# Mutating a minibinder against a cyanobacterial SH3b protein

The target is an SH3b domain-containing protein from Cyanophyceae: MKASVLSGLAVALMSSLFSQPVHAEMLTLGEASGGQLVRLDTQSIQRNGGGASWWSGFTYYLGNERINAGAHCGRGIWEVDGQEYSPQSQATRNMLKVVCSARHIRPMEDMGFVLVFDPPSNVRSSPGGNVKCTLEDMQVVSVYVEPENGWYMTNACGGRGWIHETQIRTFR

The starting design is a 68-residue minibinder: MIKYLKEFKKFLSKHGVDFKSVLKEAGGTDLDASDDISLEELNEITFRLGKKNAELVLDFMDKIKKKQ

Predicted complex (target, then binder):
Amino acid sequence: MKASVLSGLAVALMSSLFSQPVHAEMLTLGEASGGQLVRLDTQSIQRNGGGASWWSGFTYYLGNERINAGAHCGRGIWEVDGQEYSPQSQATRNMLKVVCSARHIRPMEDMGFVLVFDPPSNVRSSPGGNVKCTLEDMQVVSVYVEPENGWYMTNACGGRGWIHETQIRTFR
Amino acid sequence: MIKYLKEFKKFLSKHGVDFKSVLKEAGGTDLDASDDISLEELNEITFRLGKKNAELVLDFMDKIKKKQ
């Protein structure tokens, strides 16, 4: 005798799993020298000007304080309301490195921007091959989105390079 | 200034690719390519290229670096 009767309860496949919030991406960078949490609005990053005089606008949070700033990447500083600041903590050093490597540009359909989130991170001459260069800073790099066994093609070393998926996070 | 433009055009041509099509895909015009091109500029245009053309530019850069 077979009791197959009560399997009709194929329930709870109600799915809102693909509902995604539409909001700015916050990158938590750690504490500033004063102990305040540094968070970067990654979607606020916008390059301005051209040639040697370019600068990068961005919004960050120091604790609960929302701050609009401009990075002078060639000088390694940022400016808020006419005041210049140099990074005094790893969090603010990383903030400036991310701001200065990010692009405000529409991505190609087969590429993406990713964060090298825990340097040093090796870029290799082939998937799993010899080290071509080492990325020493937290930074935004571009990759082609189709991996090869967990390896992404990147131009981060100049020329053709490969970075492993464990070294990168999505960046928005 | 180092002159890579003629070598780059030759490299593309050997692979059946026209320089003007790469420049157009990268968002440039013939007027924007009036001078020469640096390795740094070549690396930057891959940012705006599909994978196939980007691979050619990146391979050219690697070839040039090995000769220097």

The binder's third and fourth helices face a site made of strands and loops. There the target offers nonpolar surface (Ile105, Met111, Phe113, Tyr144, Met153), positive charges (Arg103, Lys132, Arg160) and exposed loop backbone around Asn155 and Gly159.

All structures and binding effects here are a model's educated guesses, computed rather than measured. Each round mutates the baseline, the best design so far; mutated residues always belong to the binder.

## Round 1: p.Glu44Trp + p.Glu55Gln + p.Asp62Thr

Glu44, Glu55 and Asp62 form salt bridges with target Arg103, Arg160 and Lys132, respectively. Would swapping the baseline for this variant improve our hit?

Prediction: No, a large setback. The model cannot place the binder reliably, plausibly because three acids that complement a positive surface vanish together.

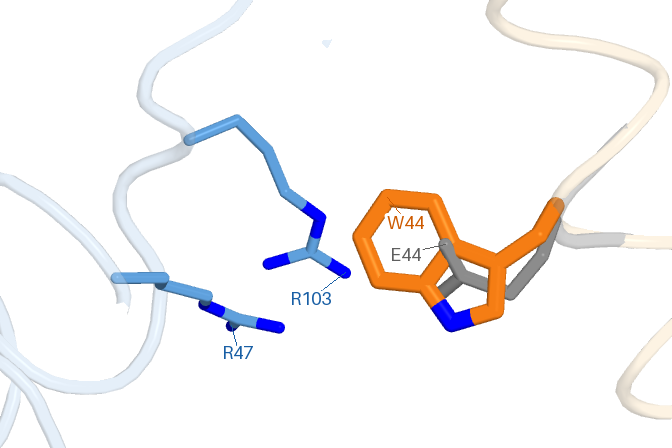
p.Glu44Trp overlaid on the baseline pose near target Arg47 and Arg103, with the old side chain gray, the new one orange and target residues blue. Dashes in these pictures mark polar contacts in a single prediction; only those that persist from model to model count as bonds in the text.

## Round 2: p.Leu49Ile + p.Gly50Lys + p.Lys51Glu

Leu49's backbone hydrogen-bonds to target Tyr144, and Gly50 grazes the surface. Lys51 rests on target Tyr144 and Met153, its backbone bonding to Asp110. Do these mutations improve binding?

Prediction: No, they make it far worse. No dependable binding mode emerges. Glu51 might repel target Asp110, though its effect is not isolated.

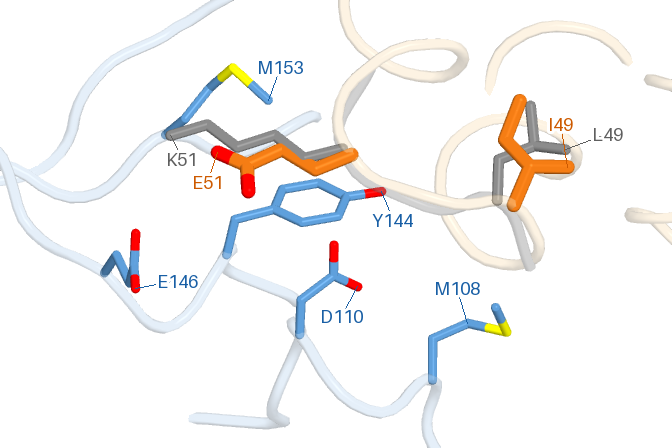
p.Lys51Glu and p.Leu49Ile overlaid on the baseline pose near target Asp110, Tyr144 and Glu146.

## Round 3: p.Lys65Glu

Lys65 hydrogen-bonds to the backbone of target Cys157 and Gly158. Suppose glutamate were present instead. Would this be a poorer binder?

Prediction: Yes, a poorer one. Glu65 only brushes target Lys132 and Gly158, and contacts shift elsewhere, with losses at Tyr144. Glutamate probably suffers because it cannot donate hydrogen bonds to backbone carbonyls.

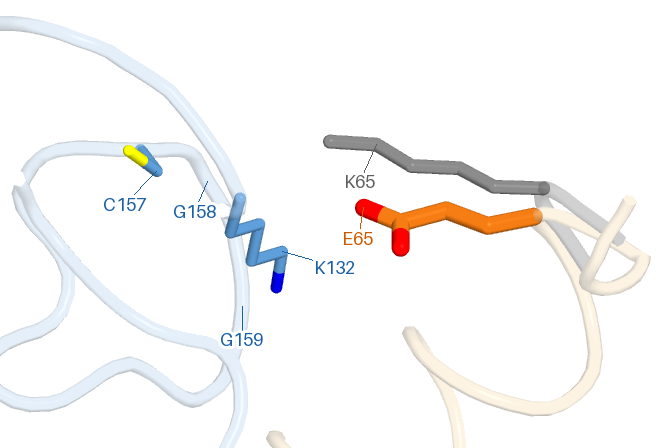
p.Lys65Glu beside target Lys132, Cys157 and Gly158.

## Round 4: p.Phe47Val + p.Leu58Gln

Phe47 nestles among target Arg103, Ile105, Met111, Phe113 and Ser142, while Leu58 lies against target Asn155, Gly159 and Arg160. Is this pair likely to make the binder stickier?

Prediction: No, likely far less sticky. The binder's placement becomes uncertain. Shrinking one nonpolar contact while making another polar may sacrifice too much packing.

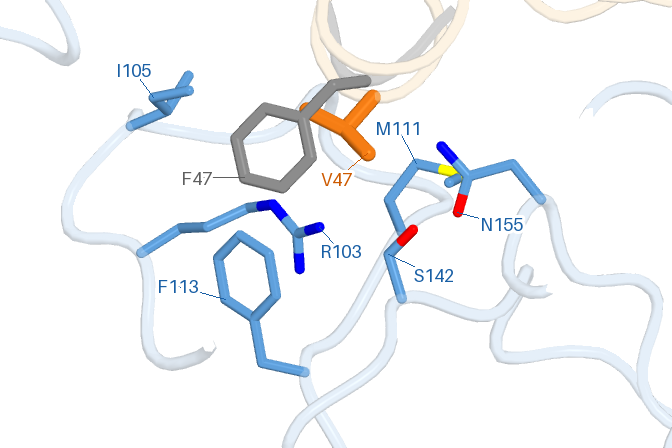
p.Phe47Val among target Ile105, Met111 and Phe113.

## Round 5: p.Gly50Ser + p.Glu55Ile

Gly50, in the loop between the contacting helices, skims target Met108, Asp110 and Tyr144. Glu55 touches target Met153 and pairs with Arg160. Would adopting this variant improve our hit?

Prediction: Yes, an improvement, and both mutations carry forward. Ser50 grazes target Met108, and Ile55 leans on target Met153. Nonpolar packing may repay the lost salt bridge, or serine may steady the loop.

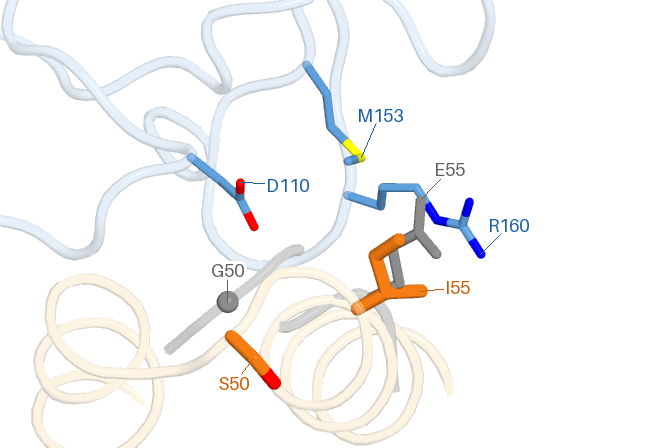
p.Glu55Ile and p.Gly50Ser with target Asp110, Met153 and Arg160.

## Round 6: p.Phe47Ile

Phe47, on helix 3, now contacts target Ile105, Phe113 and Ser142 and shares a backbone hydrogen bond with Met108. Does isoleucine improve binding?

Prediction: Yes, and it joins the baseline. Ile47 sits against target Arg103, Ile105 and Met111, suggesting that this patch suits a compact branched side chain and needs no aromatic ring.

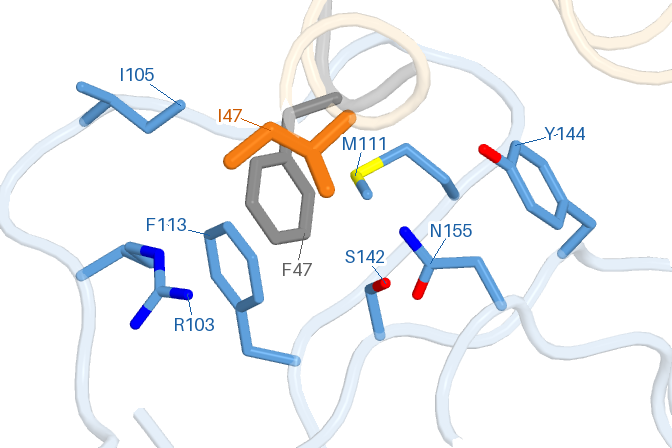
p.Phe47Ile facing target Arg103, Ile105 and Met111.

## Round 7: p.Ile47Pro + p.Ile55Lys + p.Met61Ile

Ile47 occupies that patch, Ile55 meets target Met153 and Arg160, and Met61 covers target Gly158 and Gly159. Suppose all three mutations were present. Would the binder be poorer?

Prediction: Yes, poorer. Pro47 keeps target Ile105 and Met111, Ile61 keeps target Gly159, and Lys55 puts a positive charge beside target Arg160. Repulsion and proline's strain on the helix are both plausible causes.

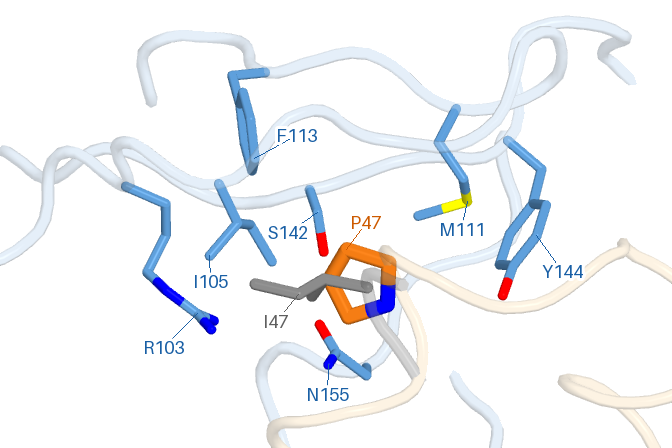
p.Ile47Pro near target Ile105 and Met111.

## Round 8: p.Leu23Ile

Leu23, on helix 2, has no lasting target contact. Is isoleucine likely to make the binder stickier?

Prediction: No, likely unchanged, so the baseline stays. Ile23 also sits outside the interface, where a conservative swap probably matters little.

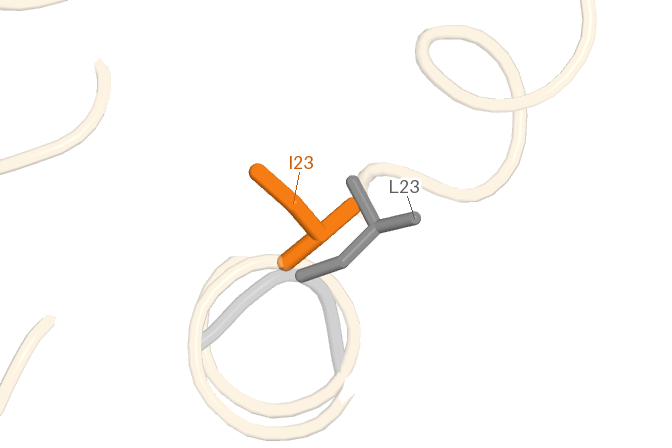
p.Leu23Ile, with no target residue nearby.

## Round 9: p.Arg48Leu + p.Met61Phe + p.Asp62Thr

Arg48 touches target Ile105, and Met61 covers the target's glycine pair. Asp62 pairs with target Lys132, contacts Gly159 and bonds to Arg160's backbone. Would switching to this variant improve our hit?

Prediction: No, a large setback. Phe61 still covers both glycines, but Leu48 and Thr62 hardly reach the target. Losing Asp62's polar bonds likely contributes.

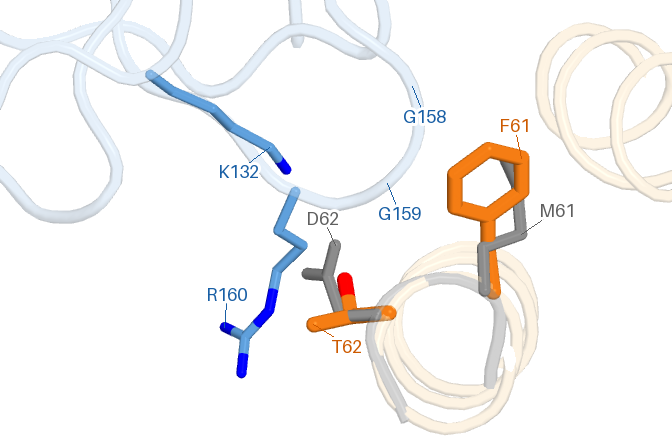
p.Asp62Thr and p.Met61Phe by target Lys132, Gly159 and Arg160.

## Round 10: p.His15Lys + p.Met61Ile + p.Ile64Met

Of these residues, only Met61 consistently meets the target, at Gly158 and Gly159. Does this trio improve binding?

Prediction: Yes, and all three are kept. Ile61 rests on target Gly159, whose backbone gains a hydrogen bond from binder Asn43, while binder Ile47 leaves target Met111. That bond also appears in rounds 3, 7 and 9, so it cannot explain the gain alone.

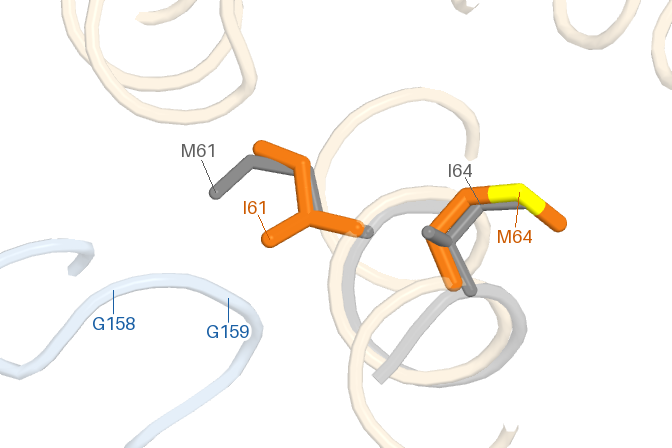
p.Met61Ile and p.Ile64Met with target Gly158 and Gly159.

## Round 11: p.Lys14Ala + p.Leu23Ile + p.Gly28Lys

Lys14 (helix 1), Leu23 and Gly28 (a loop) lie outside the interface. Suppose these mutations were present. Would the binder be poorer?

Prediction: No, about as good as before, and the baseline stands. The new residues stay uninvolved, although binder Ile47 picks up target Phe113.

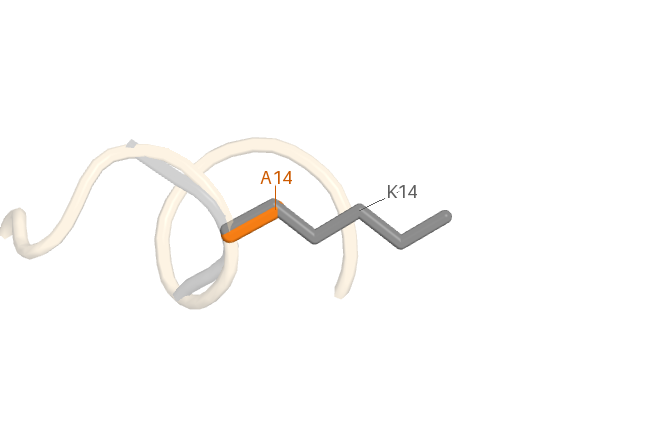
p.Lys14Ala, with no target residue in range.

## Round 12: p.Ile47Thr + p.Leu49Glu + p.Ile55Thr

Ile47 contacts target Arg103 and Ile105, Leu49 skims target Met108 and Tyr144, and Ile55 meets target Met153 and Arg160. Are these polar replacements likely to make the binder stickier?

Prediction: No, likely unchanged, and none is kept. Thr47 meets target Arg103 and Phe113, Glu49 and Thr55 make glancing contacts, and binder Glu25 reaches target Met108. Threonine's branched shape may partly substitute for isoleucine's.

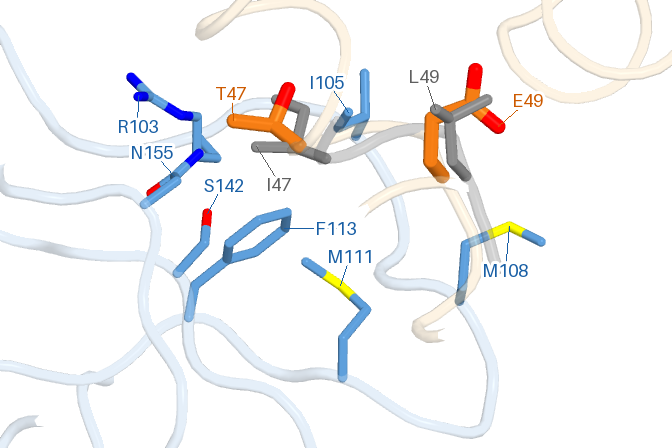
p.Ile47Thr and p.Leu49Glu near target Arg103, Met108 and Phe113.

## Round 13: p.Lys51Glu + p.Asp62Asn

Lys51 bonds to target Asp110 and Val145 while lying across Tyr144 and Met153. Binder Asp62 holds target Lys132 and Arg160's backbone. Would trading the baseline for this variant improve our hit?

Prediction: No, a large setback. The model finds no convincing complex. Reversing one charge and erasing another may loosen both ends of helix 4's grip.

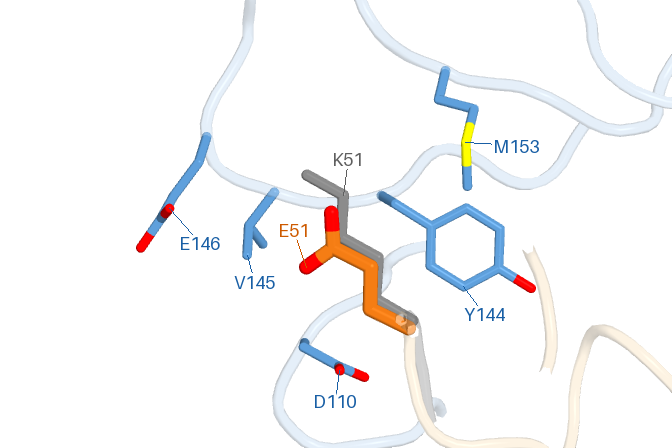
p.Lys51Glu overlaid on the baseline pose near target Asp110, Val145 and Glu146.

## Round 14: p.Lys3Asn

Lys3, near the N-terminus, makes no persistent target contact. Does asparagine improve binding?

Prediction: No, it's roughly neutral and is not kept. Asn3 does not engage the target either, which probably explains the result.

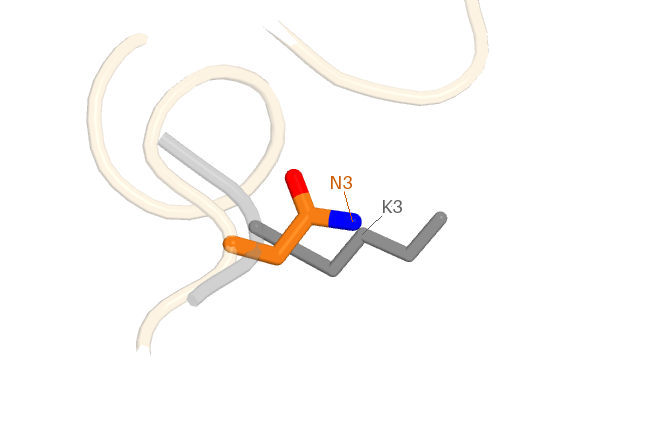
p.Lys3Asn, with no target residue close by.

## Round 15: p.Phe8Leu + p.Asp35Ser + p.Leu42Ile

Phe8 (helix 1), Asp35 (a loop) and Leu42 (helix 3) lack stable target contacts. Suppose all three changed. Would the binder be poorer?

Prediction: No, a better one, and it becomes the baseline. The new residues remain off the interface, while binder Ile47 gains target Phe113. That contact accompanies a neutral result in round 11, so contacts leave this gain unexplained.

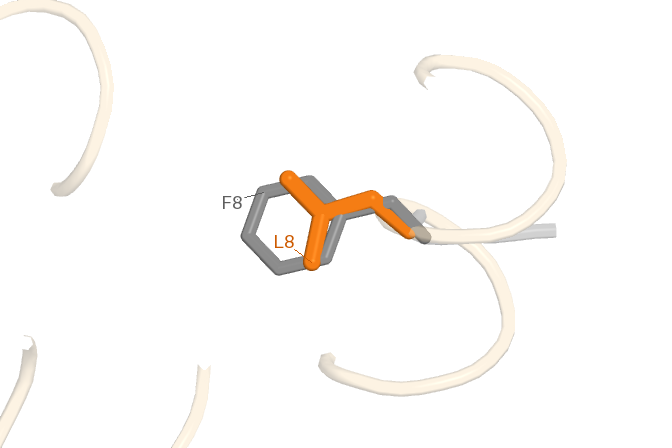
p.Phe8Leu, with no target residue near enough to draw.

## Round 16: p.Lys14Ala

Lys14 still has no regular partner on the target. Is alanine alone likely to make the binder stickier?

Prediction: No, likely unchanged, so lysine stays. Ala14 has no partner either, suggesting that this side chain contributes little.

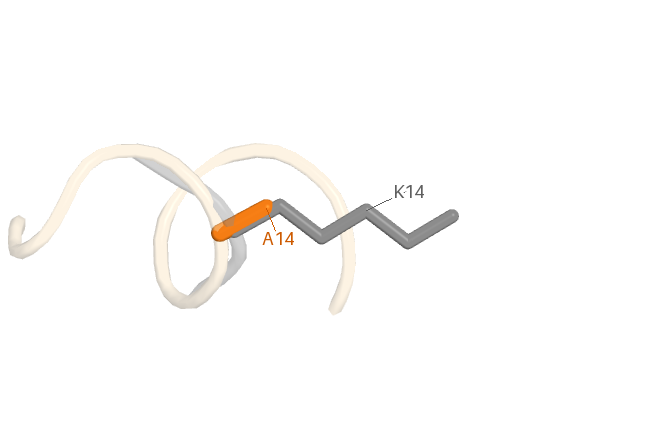
p.Lys14Ala, with no neighboring target residue.

## Round 17: p.Lys51Trp + p.Leu58Trp + p.Asp59Tyr

Lys51 bonds to target Asp110 and Val145, Leu58 lies along the target's Asn155 loop, and Asp59 forms a salt bridge with target Arg160. Would this aromatic variant improve our hit?

Prediction: No, a large setback. Trp58 extends to target Met111, Met153 and Thr154, but Trp51 packs without lysine's hydrogen bonds, and Tyr59 disengages. Extra bulk apparently cannot replace those polar interactions.

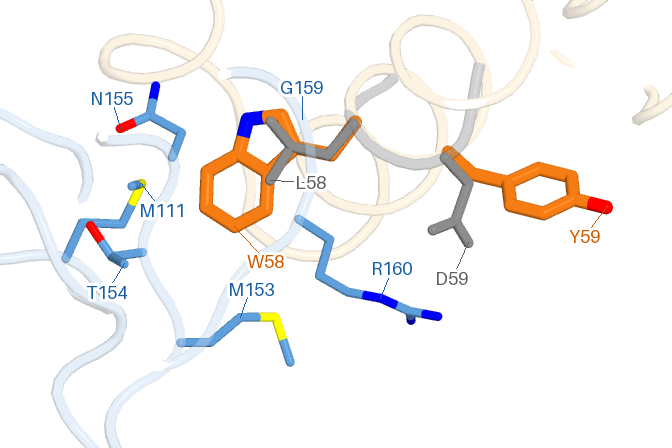
p.Leu58Trp and p.Asp59Tyr by target Met153, Asn155 and Arg160.

## The final design

The best design comes from round 15: MIKYLKELKKFLSKKGVDFKSVLKEAGGTDLDASSDISLEEINEITIRLSKKNAILVLDFIDKMKKKQ

It carries p.Phe8Leu + p.His15Lys + p.Asp35Ser + p.Leu42Ile + p.Phe47Ile + p.Gly50Ser + p.Glu55Ile + p.Met61Ile + p.Ile64Met. It is predicted to bind far better than the start, with a confidently modelled interface.

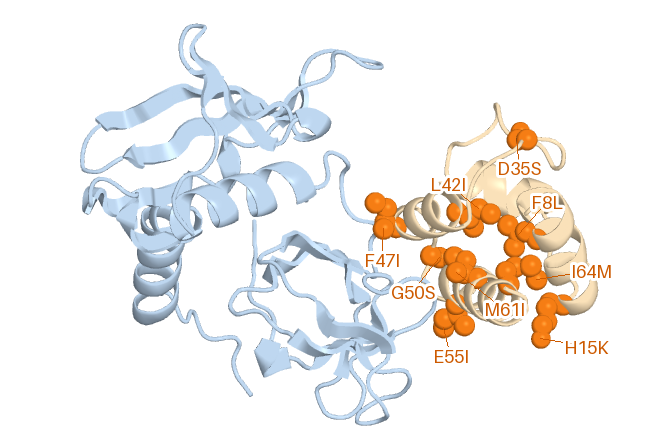
The final complex, with the target pale blue, the binder pale orange and mutated side chains as orange spheres.

## What this target wants

The predictions favor compact nonpolar residues bordered by matching charges. Binder Ile47 fits target Arg103, Ile105 and Phe113, Ile55 covers target Met153, and Leu58 and Ile61 lie against target Gly159. Isoleucine outperforms phenylalanine at 47, while threonine at 47 and 55 is tolerated in one combination.

They also favor keeping binder Glu44, Asp59 and Asp62 opposite target Arg103, Arg160 and Lys132, respectively, and Lys51 and Lys65 as donors to the target's backbone. Of these, only Lys65 is tested alone. Binder Asn43 and Thr46 hydrogen-bond to target Asn155 but are never varied.

Glutamate at 65 is disfavored. Judging from combined mutations, so are glutamate at 51, a neutral residue at 62, proline at 47 alongside lysine at 55, valine at 47 alongside glutamine at 58, and bulky aromatics across 51, 58 and 59.